Designing a minibinder against a bacterial ferredoxin subunit

The target is the ferredoxin subunit of a bifunctional 3-phenylpropionate/cinnamic acid dioxygenase from Chthonomonadetes, possibly a single domain of that protein. Every structure and outcome here is computed, and none has been confirmed by experiment.

Target sequence: MRKRYHEVARVGDVPPGTGIPIALPGDPECVLYCTEAGEHFASTALCPHQNERLDRGRLEGCEVVCRRHHLRFDLRTGDCTNAGGYWLRTLDVKVEGGSILVGVWEDD

Starting binder, 92 residues: QQLSQQQLRQRLQRELVGGGYLSEADLQSFLRIMRETVAENAGKSEPEIVKEARQRWYDYMRARGKPPMPSKAELFRDGVLLAMLEYKQQQQ

The predicted pose of the binder on its target:
Amino acid sequence: MRKRYHEVARVGDVPPGTGIPIALPGDPECVLYCTEAGEHFASTALCPHQNERLDRGRLEGCEVVCRRHHLRFDLRTGDCTNAGGYWLRTLDVKVEGGSILVGVWEDD
Amino acid sequence: QQLSQQQLRQRLQRELVGGGYLSEADLQSFLRIMRETVAENAGKSEPEIVKEARQRWYDYMRARGKPPMPSKAELFRDGVLLAMLEYKQQQQ
Repeated sequence: MRKRYHEVARVGDVPPGTGIPIALPGDPECVLYCTEAGEHFASTALCPHQNERLDRGRLEGCEVVCRRHHLRFDLRTGDCTNAGGYWLRTLDVKVEGGSILVGVWEDD
Repeated sequence: QQLSQQQLRQRLQRELVGGGYLSEADLQSFLRIMRETVAENAGKSEPEIVKEARQRWYDYMRARGKPPMPSKAELFRDGVLLAMLEYKQQQQ
């Protein structure tokens, strides 16, 4: 498998403490987050519990909090930190030359 | 408390296949992806390898139209740990 990077935004497009919707090839609904500390993370947009949109949730440090049932996901790992049995798919983010890039793993 | 290679294999078989999350064929793909991730990231920390292994596995299953398994980080950690033990044995 190899990782392919796609530009999804420019530096400054994501206000700190928020997430914005982005699209990737094969993944039309993802979220790009910027923490209050200026770190960027990415995930799929739908909470795995009942498909509530995570771009409409609350960002607390490196955790996103779903607005419907308040499940908390660590954006570093995708783990649900306050309930068992839920994972959030995360994607790698890098910043290069003013571009924000998101990585997707593909078969060779 | 470290589990042996056999204990890890038995736990993964029991939890993933016996728990109804994966077919036997998908378990073999899971183990292959853990081995590839470890081999390509030798020298990185266990948490870094586990994160990449999870990302590879989710994207692998999405490409096949299969749901990601509802499991905790410890199962990916067990899969990575097994692959790390196998990698060390091959280096001897």

The site consists largely of target loops, bearing Met1, Asp79, Trp87, Arg89, Asp92 and Asp107, together with Trp105 on a strand. The binder meets it mainly with its third helix. Each variant is built on the incumbent, the best design so far, and compared with it.

Do Glu40Gln and Arg64Glu together compromise recognition of the target? Yes, predicted recognition is badly compromised. Binder Glu40, in helix 2, has no lasting contact, whereas Arg64, in helix 3, forms a salt bridge with target Asp107. The variant cannot be placed reliably on the target. Setting one acid against another is the likelier cause, though neither change is tested alone.

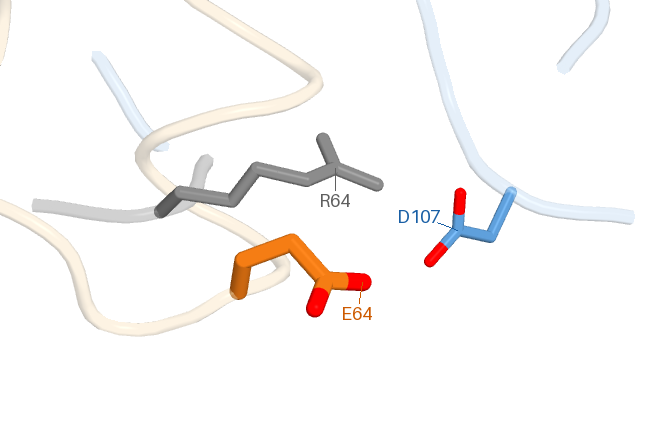
Arg64Glu beside target Asp107, with the old side chain in gray, the new one in orange and target residues in blue. These views use one predicted model apiece and draw its polar contacts as dashes; some don't hold up in repeat predictions, and the text doesn't count them.

Is Asp59Asn positive, negative or null for affinity? Strongly negative, most likely. Binder Asp59, in helix 3, pairs with target Arg89, rests against target Trp105 and hydrogen bonds to its backbone. Asparagine is nearly the same shape but uncharged, and no dependable binding mode emerges, which suggests that the negative charge is important.

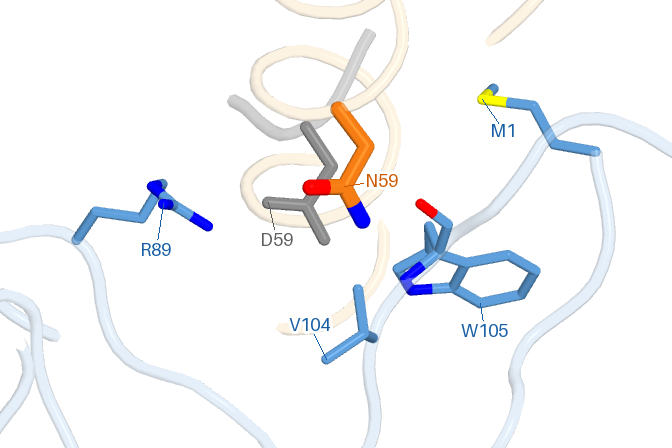
Asp59Asn among target Met1, Arg89, Val104 and Trp105.

Does Lys88Arg compromise binding relative to the incumbent? No, it roughly matches it in the prediction. At this helix 4 position neither side chain keeps in touch with the target, and the charge is unchanged. The incumbent stays.

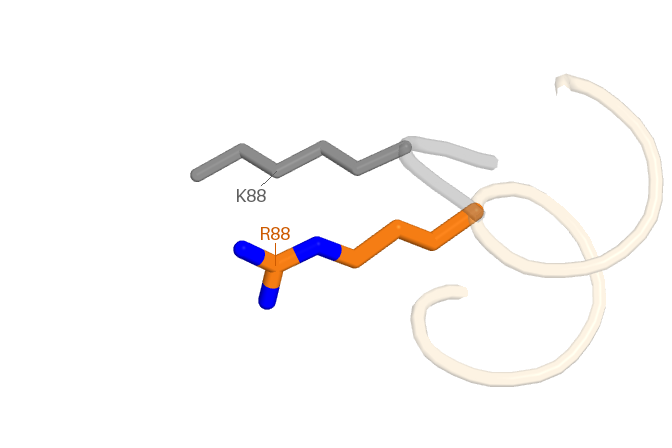
Lys88Arg, with no target residue near enough to draw.

Do Ser71Asp and Phe76Leu strengthen the binder's hold on the target? Yes, they strengthen modelled binding, and both are carried forward. In the loop after helix 3, binder Ser71 only grazes target Trp87, while Asp71 lies against target Tyr86. In helix 4, Leu76 reaches target Trp87, where Phe76 has no regular contact. Binder Arg32 also gains a salt bridge with target Asp107, and binder Tyr60 leaves target Met1. The credit cannot be divided between the two changes.

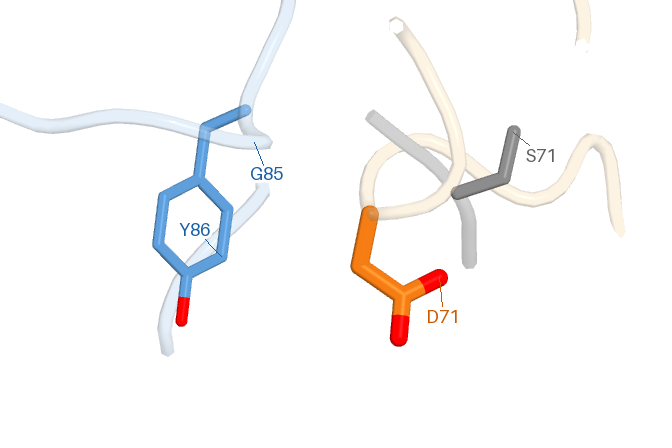
Ser71Asp near target Gly85 and Tyr86, with the old binder laid onto the new pose.

Could you say whether Ile33Tyr is likely to hurt the interaction? Yes, it likely hurts it a great deal. Binder Ile33, in helix 2, makes a hydrophobic contact with target Met1. With tyrosine there, the position of the binder becomes uncertain, perhaps because the large ring does not fit a space that suits isoleucine.

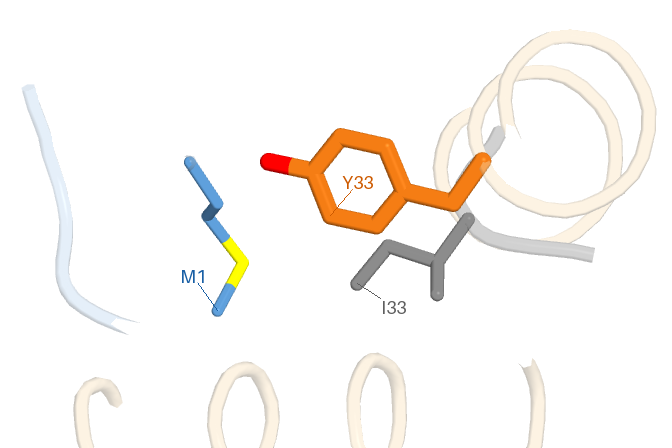
Ile33Tyr beside target Met1.

Does Leu76Val compromise recognition? No, predicted recognition improves, and this variant becomes the incumbent. Binder Leu76 touches target Trp87, but the shorter valine makes no persistent contact, so the contacts do not explain the gain. They do suggest that reaching the tryptophan from this position is dispensable.

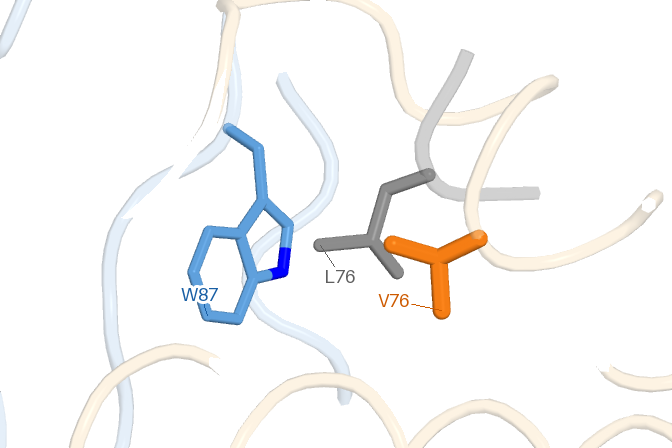
Leu76Val near target Trp87.

How does Asp71Tyr rate for affinity? Null, most likely. In the current incumbent, binder Asp71 merely brushes target Gly85, and tyrosine finds no regular partner. With the loop in this arrangement there seems little to lose at this position. Aspartate is retained.

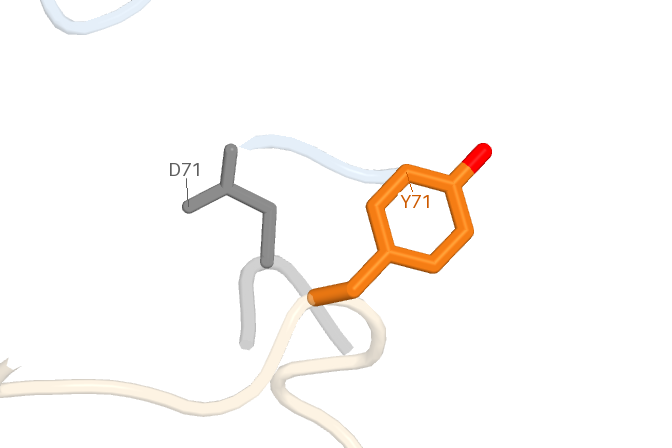
Asp71Tyr, with the old binder laid onto the new pose and no target residue near enough to draw.

Does Arg32Gln compromise binding relative to the incumbent? No, computed binding is about equal, and the change is not kept. Helix 2 of the binder gives up its salt bridge with target Asp107. Meanwhile binder Gln55 gains a hydrogen bond to the backbone of target Thr90, and binder Tyr58 and Tyr60 lose contact with target Trp87 and Asp107, respectively. This salt bridge appears to be expendable.

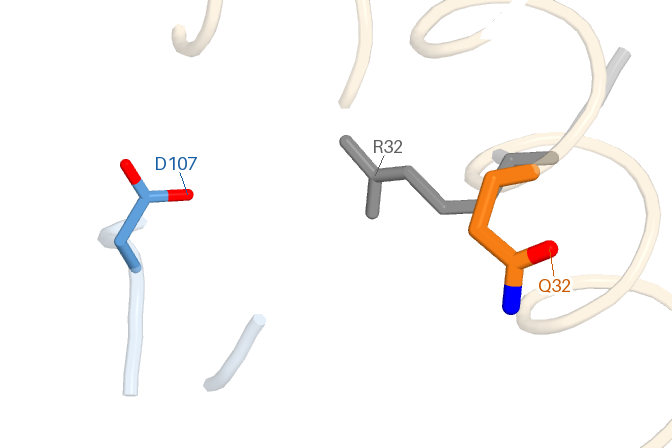
Arg32Gln beside target Asp107.

Does Pro70Gln strengthen the hold on the target? Yes, it greatly strengthens predicted binding, giving a new incumbent. Pro70, in the binder's loop, has no sustained contact. Gln70 fits against target Pro48 and Trp87 and hydrogen bonds to the Trp87 backbone, with one bond running from main chain to main chain. Proline has no backbone NH and restricts the chain, so replacing it plausibly lets the loop pair with the target while adding a useful side chain.

Binder Pro68 now also meets target Trp87, and binder Gln55 gains contacts with target Arg89 and Thr90. The binder's Arg32 salt bridge disappears, as does a hydrogen bond from its Arg62 to the backbone of target Gly26.

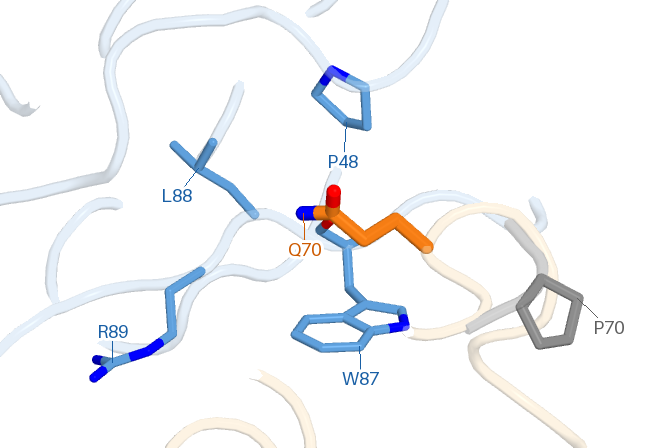
Pro70Gln with target Pro48, Trp87, Leu88 and Arg89, the old binder laid onto the new pose.

Are Arg62Met and Asp71Gly likely to hurt the interaction? Yes, they are expected to hurt it severely. Binder position 62, in helix 3, has no lasting contact as either residue. Asp71, however, is back against target Tyr86 in this incumbent, and glycine only skims target Gly85. Binder Pro68 also leaves target Trp87. A loosened loop is a plausible cause, but the change at 62 may contribute.

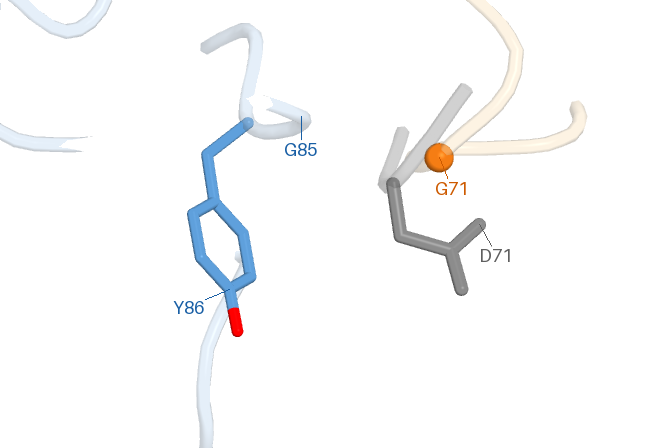
Asp71Gly near target Gly85 and Tyr86.

Does Asp71Ala compromise recognition? Yes, modelled recognition falls sharply. Alanine loses the contact with target Tyr86, binder Pro68 again leaves target Trp87, and binder Gln55 no longer rests on target Arg89 and Thr90. Since tyrosine was tolerated here while position 70 was proline, Asp71 may matter only once Gln70 draws the loop onto the target. Alanine and glycine may also simply be too small.

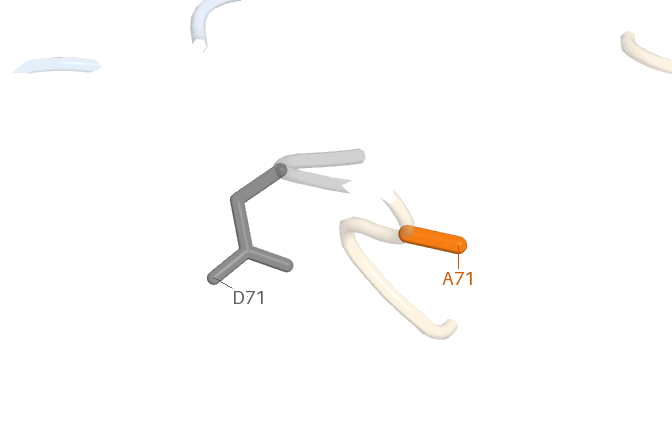
Asp71Ala, with the old binder laid onto the new pose and no target residue near enough to draw.

Is Lys51Gln positive, negative or null for affinity? Very negative, most likely. Binder Lys51, in helix 3, lies along target Arg76 and Thr77 and hydrogen bonds to the Arg76 backbone. Glutamine keeps that bond but loses the packing, and the binder's Pro68 and Met69 part from target Trp87. Lysine's length, and perhaps its charge near target Asp92, seems to help seat the helix.

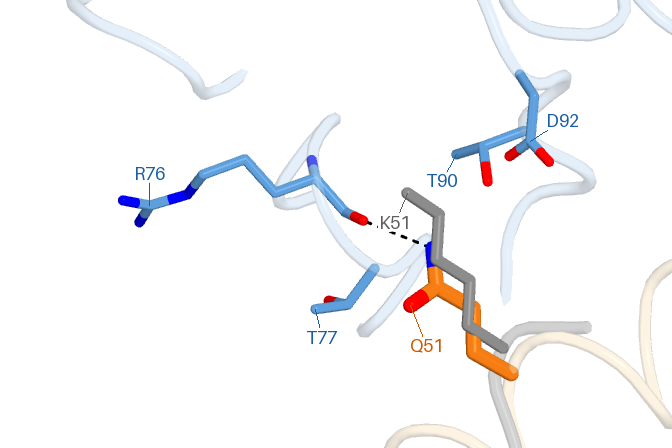
Lys51Gln among target Arg76, Thr77, Thr90 and Asp92.

Does Arg56Met compromise binding relative to the incumbent? Yes, it heavily compromises predicted binding. From helix 3, methionine touches target Met1 and Trp105 just as arginine does. Yet binder Ile33 loses target Met1, binder Gln55 loses its hydrogen bond to target Trp105, and binder Glu52 comes close to the like-charged target Asp92. Arginine's positive tip may help position the helix on this acidic surface.

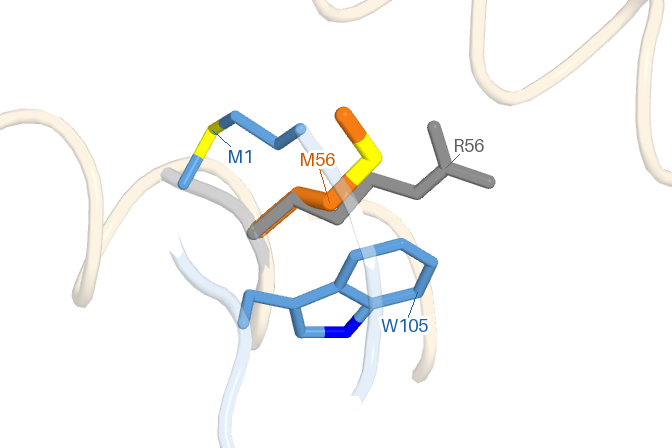
Arg56Met beside target Met1 and Trp105.

Do Ile33Val and Tyr58Asp strengthen the hold on the target? No, computed binding gets much weaker, and the complex has no trustworthy arrangement. Valine shortens the binder side chain that meets target Met1. Aspartate removes a helix 3 ring that spans target Thr44, Trp87 and Arg89. Losing that broad aromatic contact looks the more damaging, but the two effects cannot be separated.

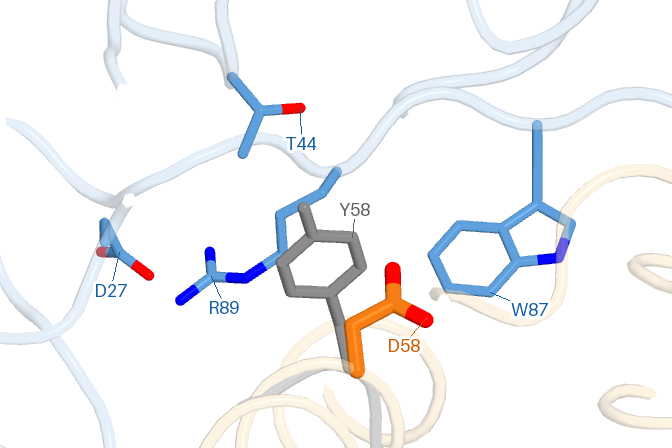
Tyr58Asp with target Asp27, Thr44, Trp87 and Arg89, the variant laid onto the earlier design's pose.

Could you tell me whether Arg56Leu is likely to hurt the interaction? Yes, it likely does, though less than methionine. Leucine also keeps contact with target Met1 and Trp105, but binder Ile33 again loses target Met1. Hydrogen bonds from binder Gln55 to target Thr90 and from binder Asp59 to the target Trp105 backbone go too. Both replacements suggest that hydrophobic packing alone cannot stand in for this arginine.

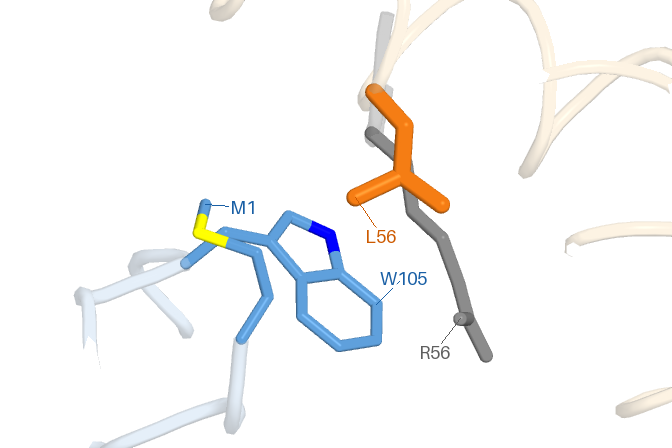
Arg56Leu beside target Met1 and Trp105.

Do Gln55Ser and Tyr60Ile compromise recognition? Yes, predicted recognition suffers greatly. In helix 3, binder Gln55 hydrogen bonds to target Thr90, Asp92 and Trp105, whereas the short serine bonds only to target Arg89. Binder Tyr60 touches target Met1 and Asp107, and isoleucine holds neither. The salt bridge from binder Arg64 to target Asp107 is lost as well. Either change could account for much of the drop.

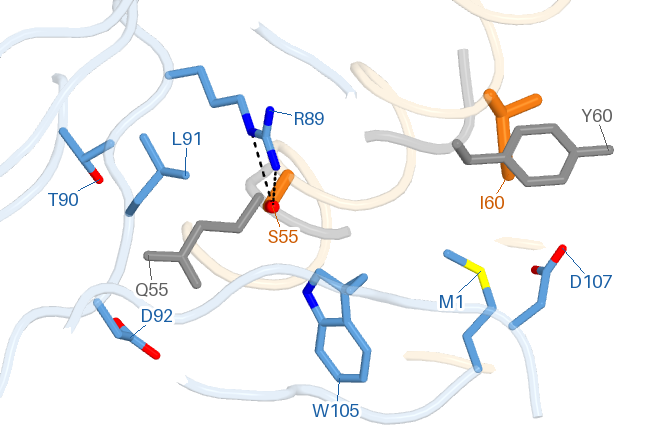
Gln55Ser and Tyr60Ile with target Met1, Arg89, Thr90, Leu91, Asp92, Trp105 and Asp107.

How does Met69Ile rate for affinity? Negative, most likely. The backbone of binder Met69 hydrogen bonds to target Trp87. With isoleucine that bond vanishes, along with the neighboring Pro68 contact, and new polar contacts elsewhere do not make up for it. A side chain that branches close to the backbone may disfavor the loop shape needed here.

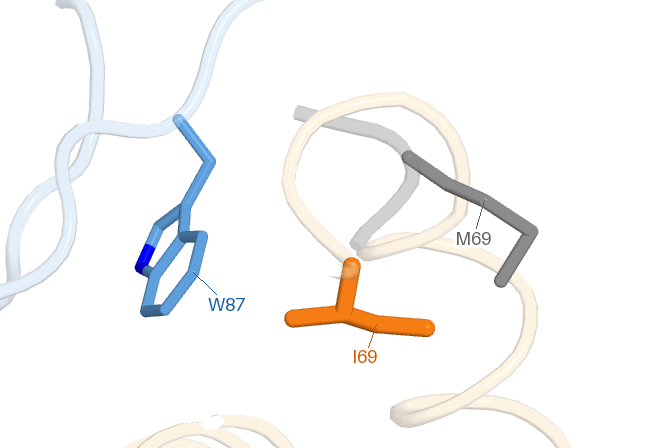
Met69Ile near target Trp87.

Do Glu36Arg and Gln70Ala compromise binding relative to the incumbent? Yes, modelled binding is far poorer. In helix 2, binder Glu36 hardly reaches target Met1, while Arg36 gains a salt bridge with target Asp108. Binder Ala70 still touches target Trp87 but loses the hydrogen bonds to it and the contact with target Pro48. This hints that glutamine offers more than the absence of proline, although Arg36 could share the blame.

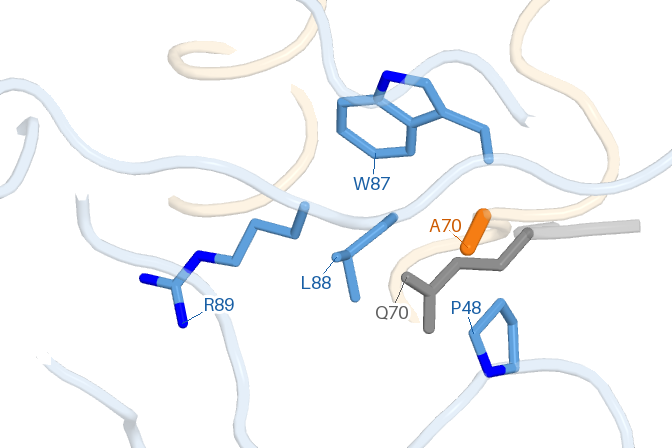
Gln70Ala with target Pro48, Trp87, Leu88 and Arg89.

Do Glu52Arg and Asp59Thr strengthen the hold on the target? No, predicted binding gets far weaker, with no reliable placement of the binder. In the incumbent, both helix 3 residues rest on target Trp105, and Asp59 pairs with target Arg89. Threonine, like asparagine, lacks the charge for that pairing. This could explain the outcome, so the effect of Arg52 remains unknown.

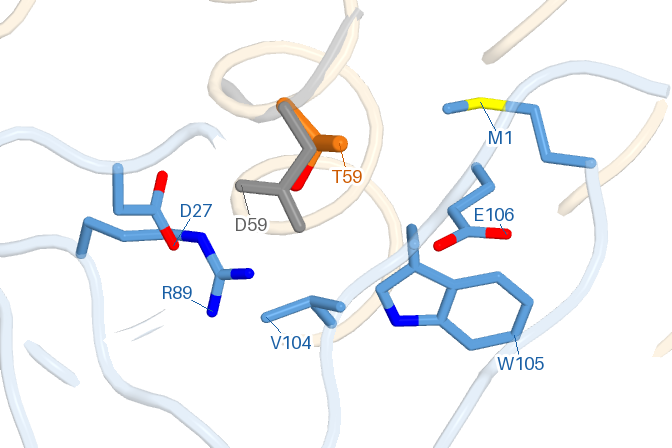
Asp59Thr with target Met1, Asp27, Arg89, Val104, Trp105 and Glu106, the variant laid onto the earlier design's pose.

The best design overall is the Pro70Gln variant, which differs from the start by Pro70Gln, Ser71Asp and Phe76Val. Its predicted binding is far better than the starting binder's, and its interface is modelled with confidence.

Final binder: QQLSQQQLRQRLQRELVGGGYLSEADLQSFLRIMRETVAENAGKSEPEIVKEARQRWYDYMRARGKPPMQDKAELVRDGVLLAMLEYKQQQQ

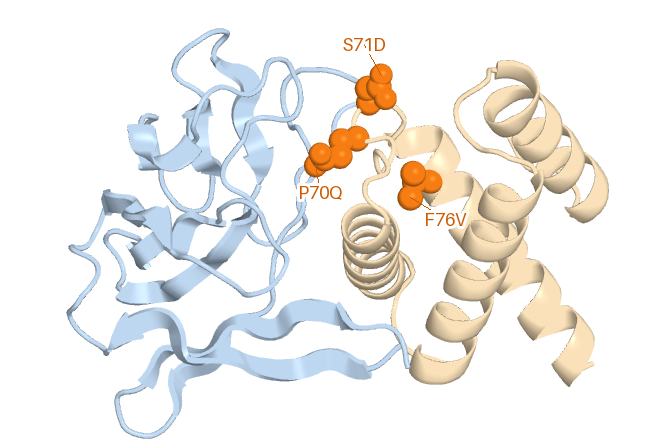
The final complex, with the target pale blue, the binder pale orange and the side chains that differ from the start as orange spheres.

What does this target want from a binder? Along helix 3, the predictions favor an acid at 59 facing target Arg89, a lysine at 51 along target Arg76 and Thr77, and an arginine at 56 against target Met1 and Trp105. Paired changes give less direct support for a long hydrogen-bonding glutamine at 55, aromatic rings at 58 and 60, and a positive charge at 64 facing target Asp107. In helix 2, isoleucine at 33 suits target Met1.

The predictions also favor a binder loop that runs along target Gly85 to Trp87 and pairs with it through backbone hydrogen bonds, with methionine at 69, glutamine at 70 and aspartate at 71, followed by a small valine at 76. They disfavor proline at 70, isoleucine at 69, very small residues at 71, tyrosine at 33, hydrophobic replacements at 56 and any loss of the charge at 59. Extra salt bridges at the rim appear to count for less than keeping the helix and loop seated together.